The target was a glycosyl hydrolase from Brachionus, or possibly one domain of it: MKLFFIYLIVVISLKLSNSCEPPDCDRLDCGTCGNACCSLEFLLQPDPNTLNIMISSLLHNGGPDDHYKFVTSSDLRPYNISCNFILQGIHTTLVKKYNDTLNFAIFPETSQKYFQSRMRAFSISQIGGAYCDEGQNYKNLIYLIKNLNVEYIENHVAGCEPTPRR

The starting design was an 82-residue minibinder: MLKFKEHPLGQENGLKSAIYEFGDFVYFLAQLPPDEGADPDDPDNIRWALVRIDRETDEVEMEVLTNEEAEAFVARLKAEAQ

The predicted pose of the binder on its target:
Amino acid sequence: MKLFFIYLIVVISLKLSNSCEPPDCDRLDCGTCGNACCSLEFLLQPDPNTLNIMISSLLHNGGPDDHYKFVTSSDLRPYNISCNFILQGIHTTLVKKYNDTLNFAIFPETSQKYFQSRMRAFSISQIGGAYCDEGQNYKNLIYLIKNLNVEYIENHVAGCEPTPRR
Amino acid sequence: MLKFKEHPLGQENGLKSAIYEFGDFVYFLAQLPPDEGADPDDPDNIRWALVRIDRETDEVEMEVLTNEEAEAFVARLKAEAQ
């Protein structure tokens, strides 16, 4: 039974990766087309609560290009899970005025003492049928994080094409 | 025995959100602002962010859902919890 499910999952994944066509490219999985989304993982020096406040403040103030918007921040510490905060925002593209959805899941980082937060960050375009974003979803994330002016390490998870060098 | 918990988080800027605990997962479902110029009362313009956190592995996945998909998702969780 497990072997059959594993085989089926592999076959489905191979077909999805080989069959990205409009409108299939407005699907929200970062893995199928890669062009409409970006998922990164960051290690960041501030603790989760401080990081949540810093990102929320930056979103409330329009971000580095005045095209960011705060949607919500939820404190998850009362709910017996390791994720401390979920943040959501929007980036509106400069030319066509379309929204990209931003999501941040902030965890305490306990494997070492210097970087106190681990964060999964997502930027996903809401434009139906578009699968070439010229790296906009990556820019949405990295411009925001750079403007926190904190030390961080960036790790690629999915999407984000075109990828800057490396 | 599957446990289902719903935690409405209220409305920020008129946008609803909730947390759903179900099995090994915690889901965060939040309404998104409509695109600039879109009719906010048209259900076809309503979008939701769904964040799934695996409480055992800390794996995180995210989707953007239509209003119909979000309603179906919540209905499915409630049905499976019985």

The site lay mainly on the target's strands, where hydrophobic I86, F107, F122 and I124 mixed with polar T72, S74, Q88, T101 and N103 and charged R118 and R120. A loop carrying L76, Y79, I81 and S82 also contributed. The binder met this surface with its own strands and loops.

All structures and outcomes here were computed, with each change judged from a predicted interface and nothing measured. Each variant was built on the baseline, the best design up to that point.

## Variant 1: D58E

The binder's D58, on strand 5, hydrogen-bonded to the target's S82, lay against F107 and formed a salt bridge with R118. Under D58E, predicted affinity held steady. Glutamate kept these interactions, suggesting room for either acid. The baseline retained aspartate.

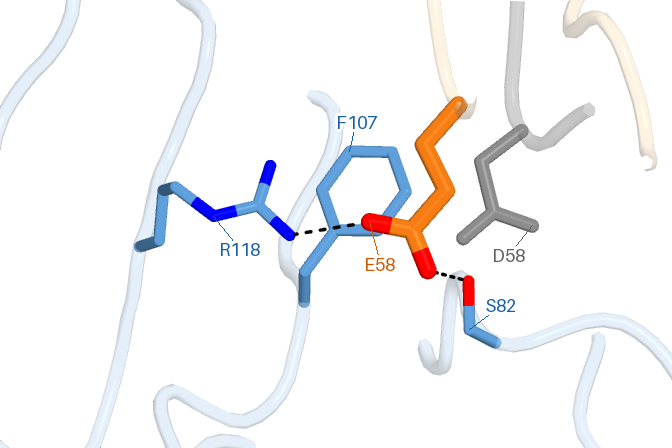
D58E beside S82, F107 and R118, with the old side chain gray, the new one orange and target residues blue. Throughout, dashed lines are the polar contacts of just the one model drawn; the discussion ignores those that don't recur across predictions.

## Variant 2: P33T, A49G, V64F

The binder's loop residue P33 rested on the target's V71 and I90. A49, on strand 4, grazed Q88, T101 and N103, and V64, on strand 5, leaned on T101.

Set against the baseline, this variant was predicted to bind far more weakly. None of the replacements packed firmly, and the binder's V60 and M62 also lost contacts. Loosening along strand 5 may have contributed, though no single swap could be blamed.

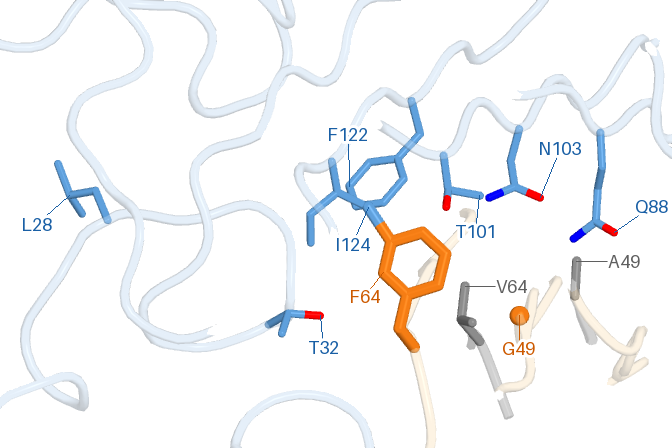
V64F and A49G near the target's Q88, T101, N103 and I124.

## Variant 3: I19E, I53L, R55I

The binder's I19, on strand 2, touched the target's L76 and Y79. I53, on strand 4, nestled against C83, I86 and F107, and loop residue R55 met I81.

Together the swaps sharply loosened predicted binding. The model could not place the binder reliably, leaving no contacts to interpret. Putting a charge at position 19, against hydrophobic partners, was one plausible cost.

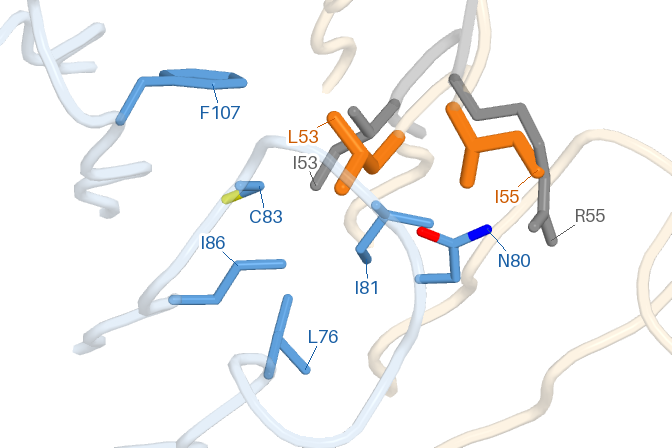
I53L and R55I with the target's I81, C83, I86 and F107.

## Variant 4: E12L, F28W, V64A

The binder's E12, in a loop, skimmed target residues F70 to S73. F28, on strand 3, covered T72, S74, I86 and Q88, while V64 touched T101.

With these swaps in place, predicted binding fell. L12 packed against T72, and W28 traded S74 for L87, but both A64 and M62 came away from T101. Shortening position 64 may have cost more than the other swaps supplied.

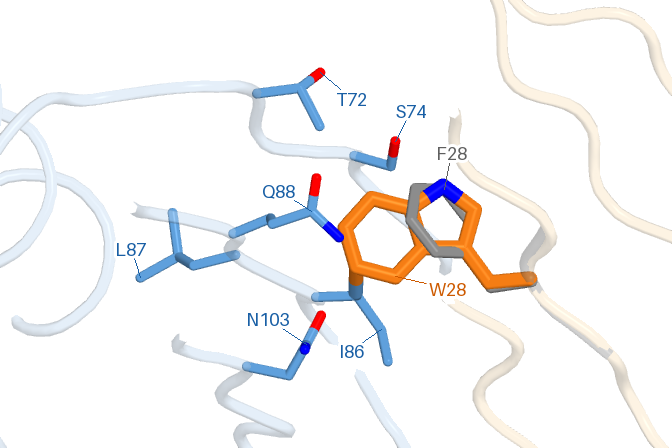
F28W near the target's T72, S74, I86, L87 and Q88, with the old binder laid onto the new pose.

## Variant 5: L9H, I19L, P33T

The binder's L9, on strand 1, brushed the target's S74 and Y79. I19 sat against L76 and Y79, and P33 against V71 and I90.

The predicted effect on binding was unfavorable. H9 made no lasting contact, L19 kept only Y79, and M62 lost T101. Threonine again failed to reproduce proline's packing, so the decline probably reflected thinner hydrophobic contact.

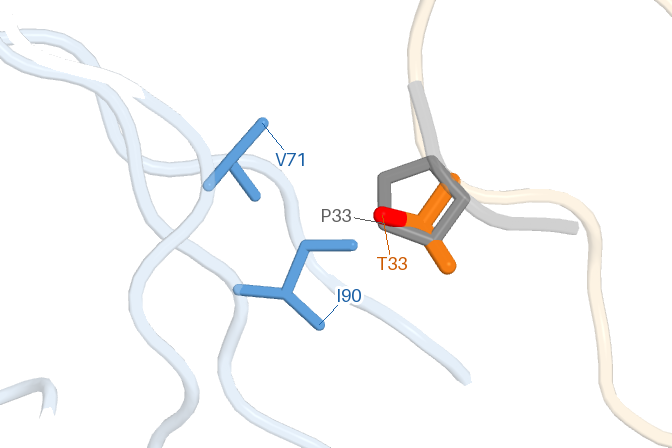
P33T beside the target's V71 and I90.

## Variant 6: N13S, A30G, D58F

The binder's loop residue N13 had no stable partner, and A30, on strand 3, just reached the target's Q88. D58 engaged S82, F107 and R118.

For predicted binding, the combination was highly detrimental, and no trustworthy pose emerged. Phenylalanine cannot form the salt bridge that both acids made at position 58, although glycine might also have destabilized strand 3.

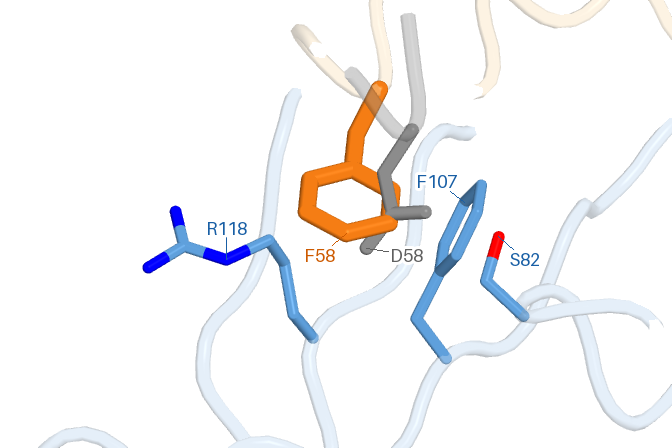
D58F with the target's S82, F107 and R118.

## Variant 7: V60Y

The binder's V60, on strand 5, sat among the target's A105, F107, R120 and F122, with a backbone hydrogen bond to R120.

Under V60Y, predicted affinity went down. Tyrosine kept the backbone bond and added a hydrogen bond to N103, but stopped packing against F107 and F122. This lone swap suggested that compact valine's fit between the aromatic rings mattered more than an extra polar contact.

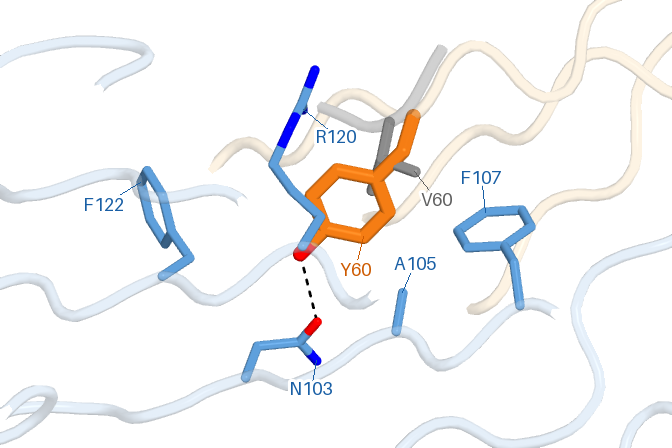
V60Y among the target's N103, A105, F107, R120 and F122.

## Variant 8: A49N, V60F, A75D

The binder's A49 lightly touched the target's Q88, T101 and N103, and V60 occupied the patch around F107 and F122. A75, in the helix, had no steady target contact.

This variant's predicted binding was inferior to the baseline's. N49 packed against Q88 and hydrogen-bonded to N103, but F60 lost F107 and the backbone bond to R120, and M62 lost T101. As with tyrosine, a ring seemed to fit position 60 poorly.

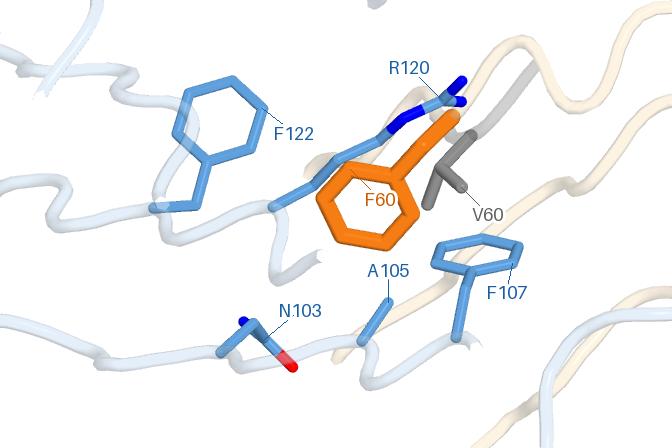
V60F among the target's A105, F107, R120 and F122.

## Variant 9: A30K, A49L, V60L

The binder's A30 and A49 both grazed the target's Q88, while V60 packed against A105, F107, R120 and F122.

Introduced into the baseline, these swaps greatly weakened predicted binding. K30 hydrogen-bonded to T72 and the I86 backbone, and L49 met N103, but the pose moved. L60 packed only against F107, and the binder's D35 lost its hydrogen bond to N99. The larger side chains may have pushed the binder out of position.

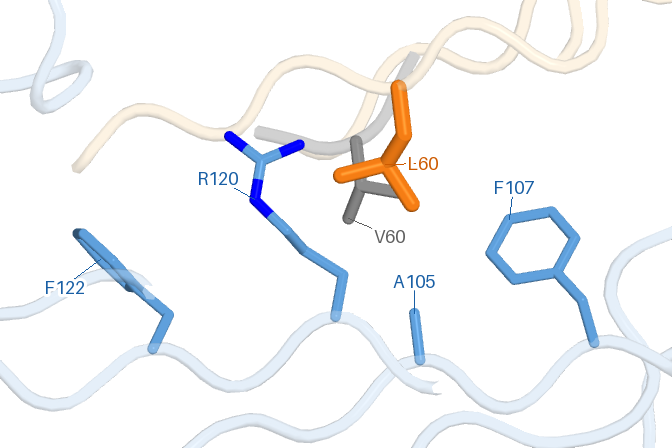
V60L with the target's A105, F107, R120 and F122.

## Variant 10: F28D

The binder's F28 spanned the target's T72, S74, I86 and Q88. With F28D in place, predicted binding rose, and this became the baseline.

Aspartate hydrogen-bonded to S74 and still touched I86. The pose shifted, bringing the binder's Q11 onto T72, E21 onto Y79 and L32 onto V71, while V60 and M62 gave up some packing. This largely polar patch could evidently accept an acid, and the gain may have come from the new bond, the repositioning or both.

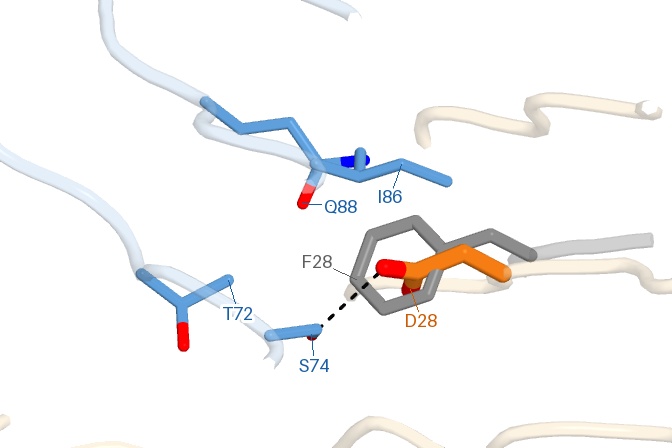
F28D beside the target's T72, S74, I86 and Q88.

## Variant 11: V51N, E63N, V64L

The binder's V51, on strand 4, touched the target's I86 and N103. On strand 5, E63 had no consistent partner and V64 met T101.

The predicted effect on binding was favorable, and all three swaps were carried forward. N51 kept I86 and hydrogen-bonded to N103, L64 reached I124 as well as T101, and N63 remained unengaged. A polar partner for N103 and a longer hydrophobic side chain plausibly outweighed packing lost at the binder's L32, I53 and R55, though neither was tested alone.

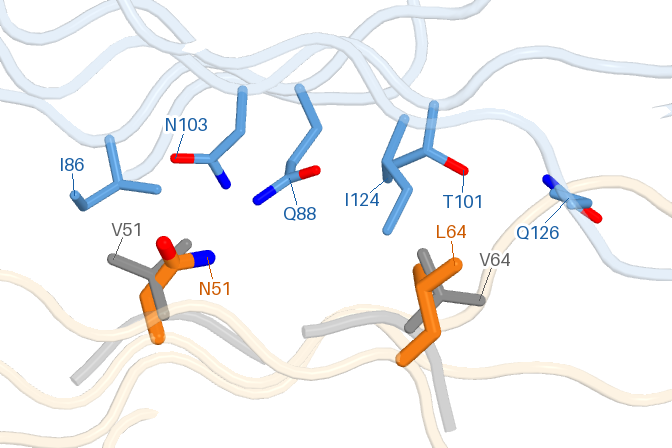
V64L and V51N with the target's I86, T101, N103 and I124.

## Variant 12: Q11G, I19L, D35N

The binder's Q11, on strand 1, rested on the target's T72, and I19 on L76 and Y79. Loop residue D35 hydrogen-bonded to both the backbone and side chain of N99.

For predicted binding, these swaps were detrimental. L19 kept its partners, but G11 hardly reached T72 and N35 held only the backbone bond. The binder's E21 and R55 also let go of Y79. These losses apparently exceeded new packing by L32 and I53.

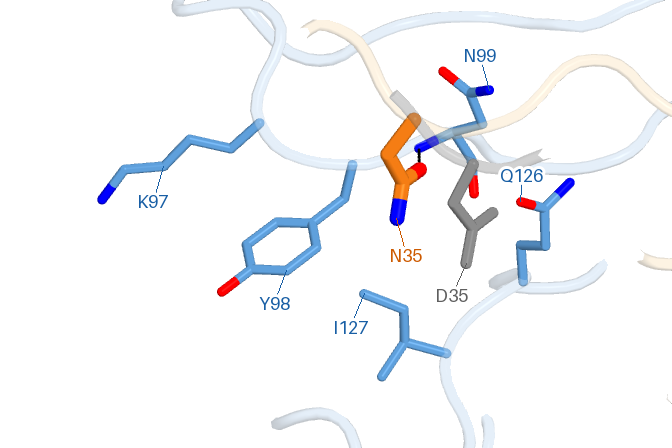
D35N near the target's N99 and Q126.

## Variant 13: G10E, D28F, M62F

The binder's G10, on strand 1, made no steady contact. D28 hydrogen-bonded to the target's S74 and touched I86, while M62, on strand 5, lay against N103 and F122.

Under these swaps, predicted affinity went up, giving a new baseline. The restored F28 covered T72, S74 and I86, F62 added I124, and I53 regained C83. E10 found no stable partner. Broader packing was a likely reason, but since F28D alone had helped earlier, the returning ring could not be credited by itself.

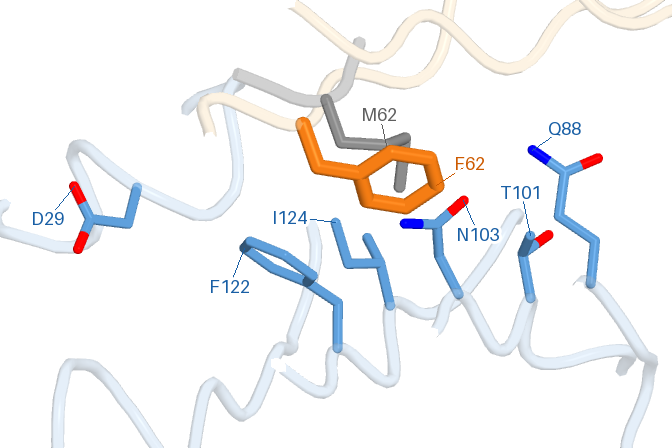
M62F beside the target's N103, F122 and I124.

## Variant 14: D35N, R55K, N63E

The binder's D35 hydrogen-bonded to the target's N99, and R55 to the backbone of Y79 and N80. N63 only brushed G31.

Against the baseline, predicted binding was inferior. N35 bonded to N99 and Q126, and E63 grazed R27, but K55 disengaged. The binder's E21, F28 and I53 also lost packing. Arginine's branched hydrogen-bonding tip may have secured the target's loop in a way lysine could not.

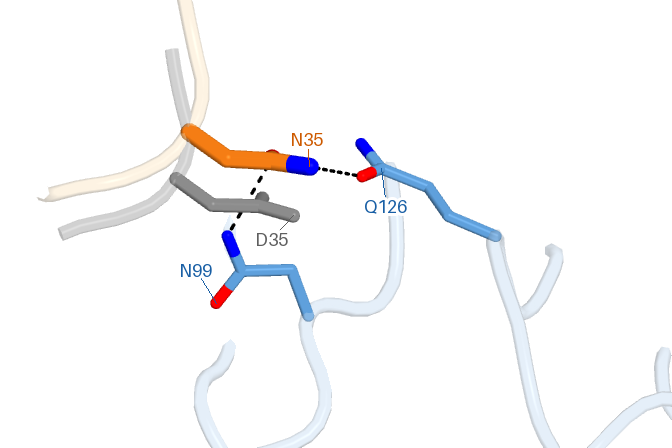
D35N with the target's N99 and Q126.

## Variant 15: E21D, A30V, A49S

The binder's E21, on strand 2, lay along the target's Y79, while A30 and A49 sat at the fringe of Q88.

Together these swaps loosened predicted binding. V30 packed against Q88 and S49 hydrogen-bonded to it, but the shorter D21 scarcely reached Y79. F28 lost T72, and I53 lost I81 and I86. Engaging Q88 more closely may have come at the expense of packing elsewhere.

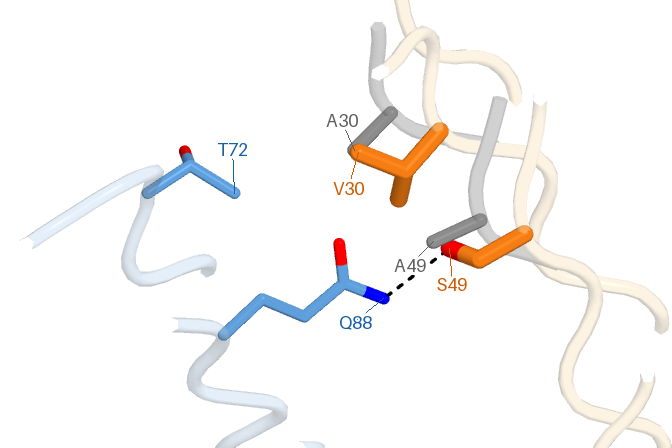
A30V and A49S near the target's T72 and Q88.

## Variant 16: F28T, I53M, V60D

The binder's F28 covered the target's T72, S74 and I86. I53 contacted I81, C83, I86 and F107, and V60 met A105, F107, R120 and F122.

With these swaps in place, predicted binding fell steeply. The pose shifted, T28 kept only I86, and M53 lost I86. D60 formed a salt bridge with R120 but abandoned valine's packing, while the binder's N51 and D58 lost their bonds to N103 and R118. The new charge pair seemed a poor trade for so much hydrophobic contact.

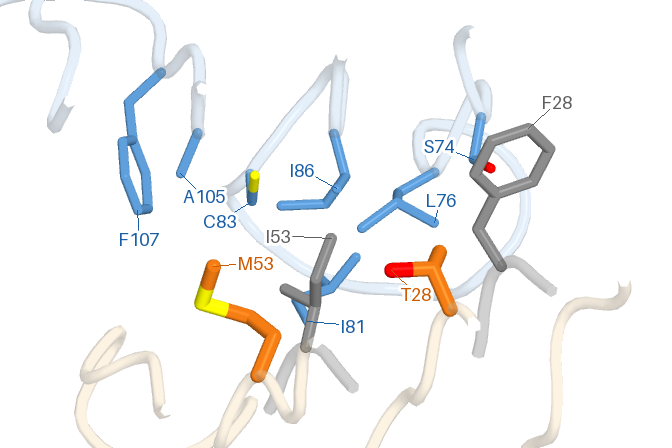
I53M and F28T among the target's S74, I81, C83, I86 and F107.

## The final design and what the target wants

The best design was variant 13, which differed from the start by G10E, V51N, M62F, E63N and V64L. It had a confidently modelled interface and was predicted to bind far better than the start: MLKFKEHPLEQENGLKSAIYEFGDFVYFLAQLPPDEGADPDDPDNIRWALNRIDRETDEVEFNLLTNEEAEAFVARLKAEAQ

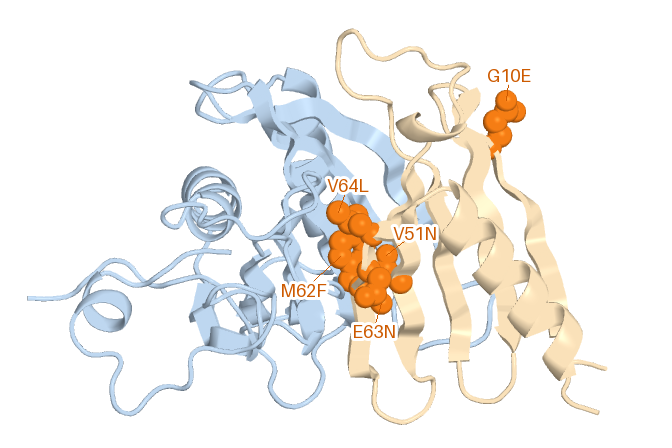
The final complex, with the target pale blue, the binder pale orange and side chains that differ from the start as orange spheres.

The predictions favored a hydrophobic center on the binder: I53 against the target's I86 and F107, compact V60 between F107 and F122, and F62 and L64 reaching I124. The last two arrived with other swaps, so their individual worth remained uncertain. Position 28 accommodated aspartate or phenylalanine, depending on its surroundings.

Around that center, the favored design had an acid at 58 for the target's R118, N51 for N103, D35 for N99 and R55 for the backbone of Y79 and N80. Its I19 and E21 packed against Y79, Q11 against T72, and P33 against V71 and I90.

The predictions argued most directly against replacing V60 with tyrosine, and every other replacement there also appeared in a variant predicted to bind more weakly. Less certainly, they discouraged enlarging A30 or A49, removing the acid at 58, replacing P33 or R55, and shortening position 64. New hydrogen bonds or salt bridges generally failed to pay off when established packing was lost, with F28D the clearest exception.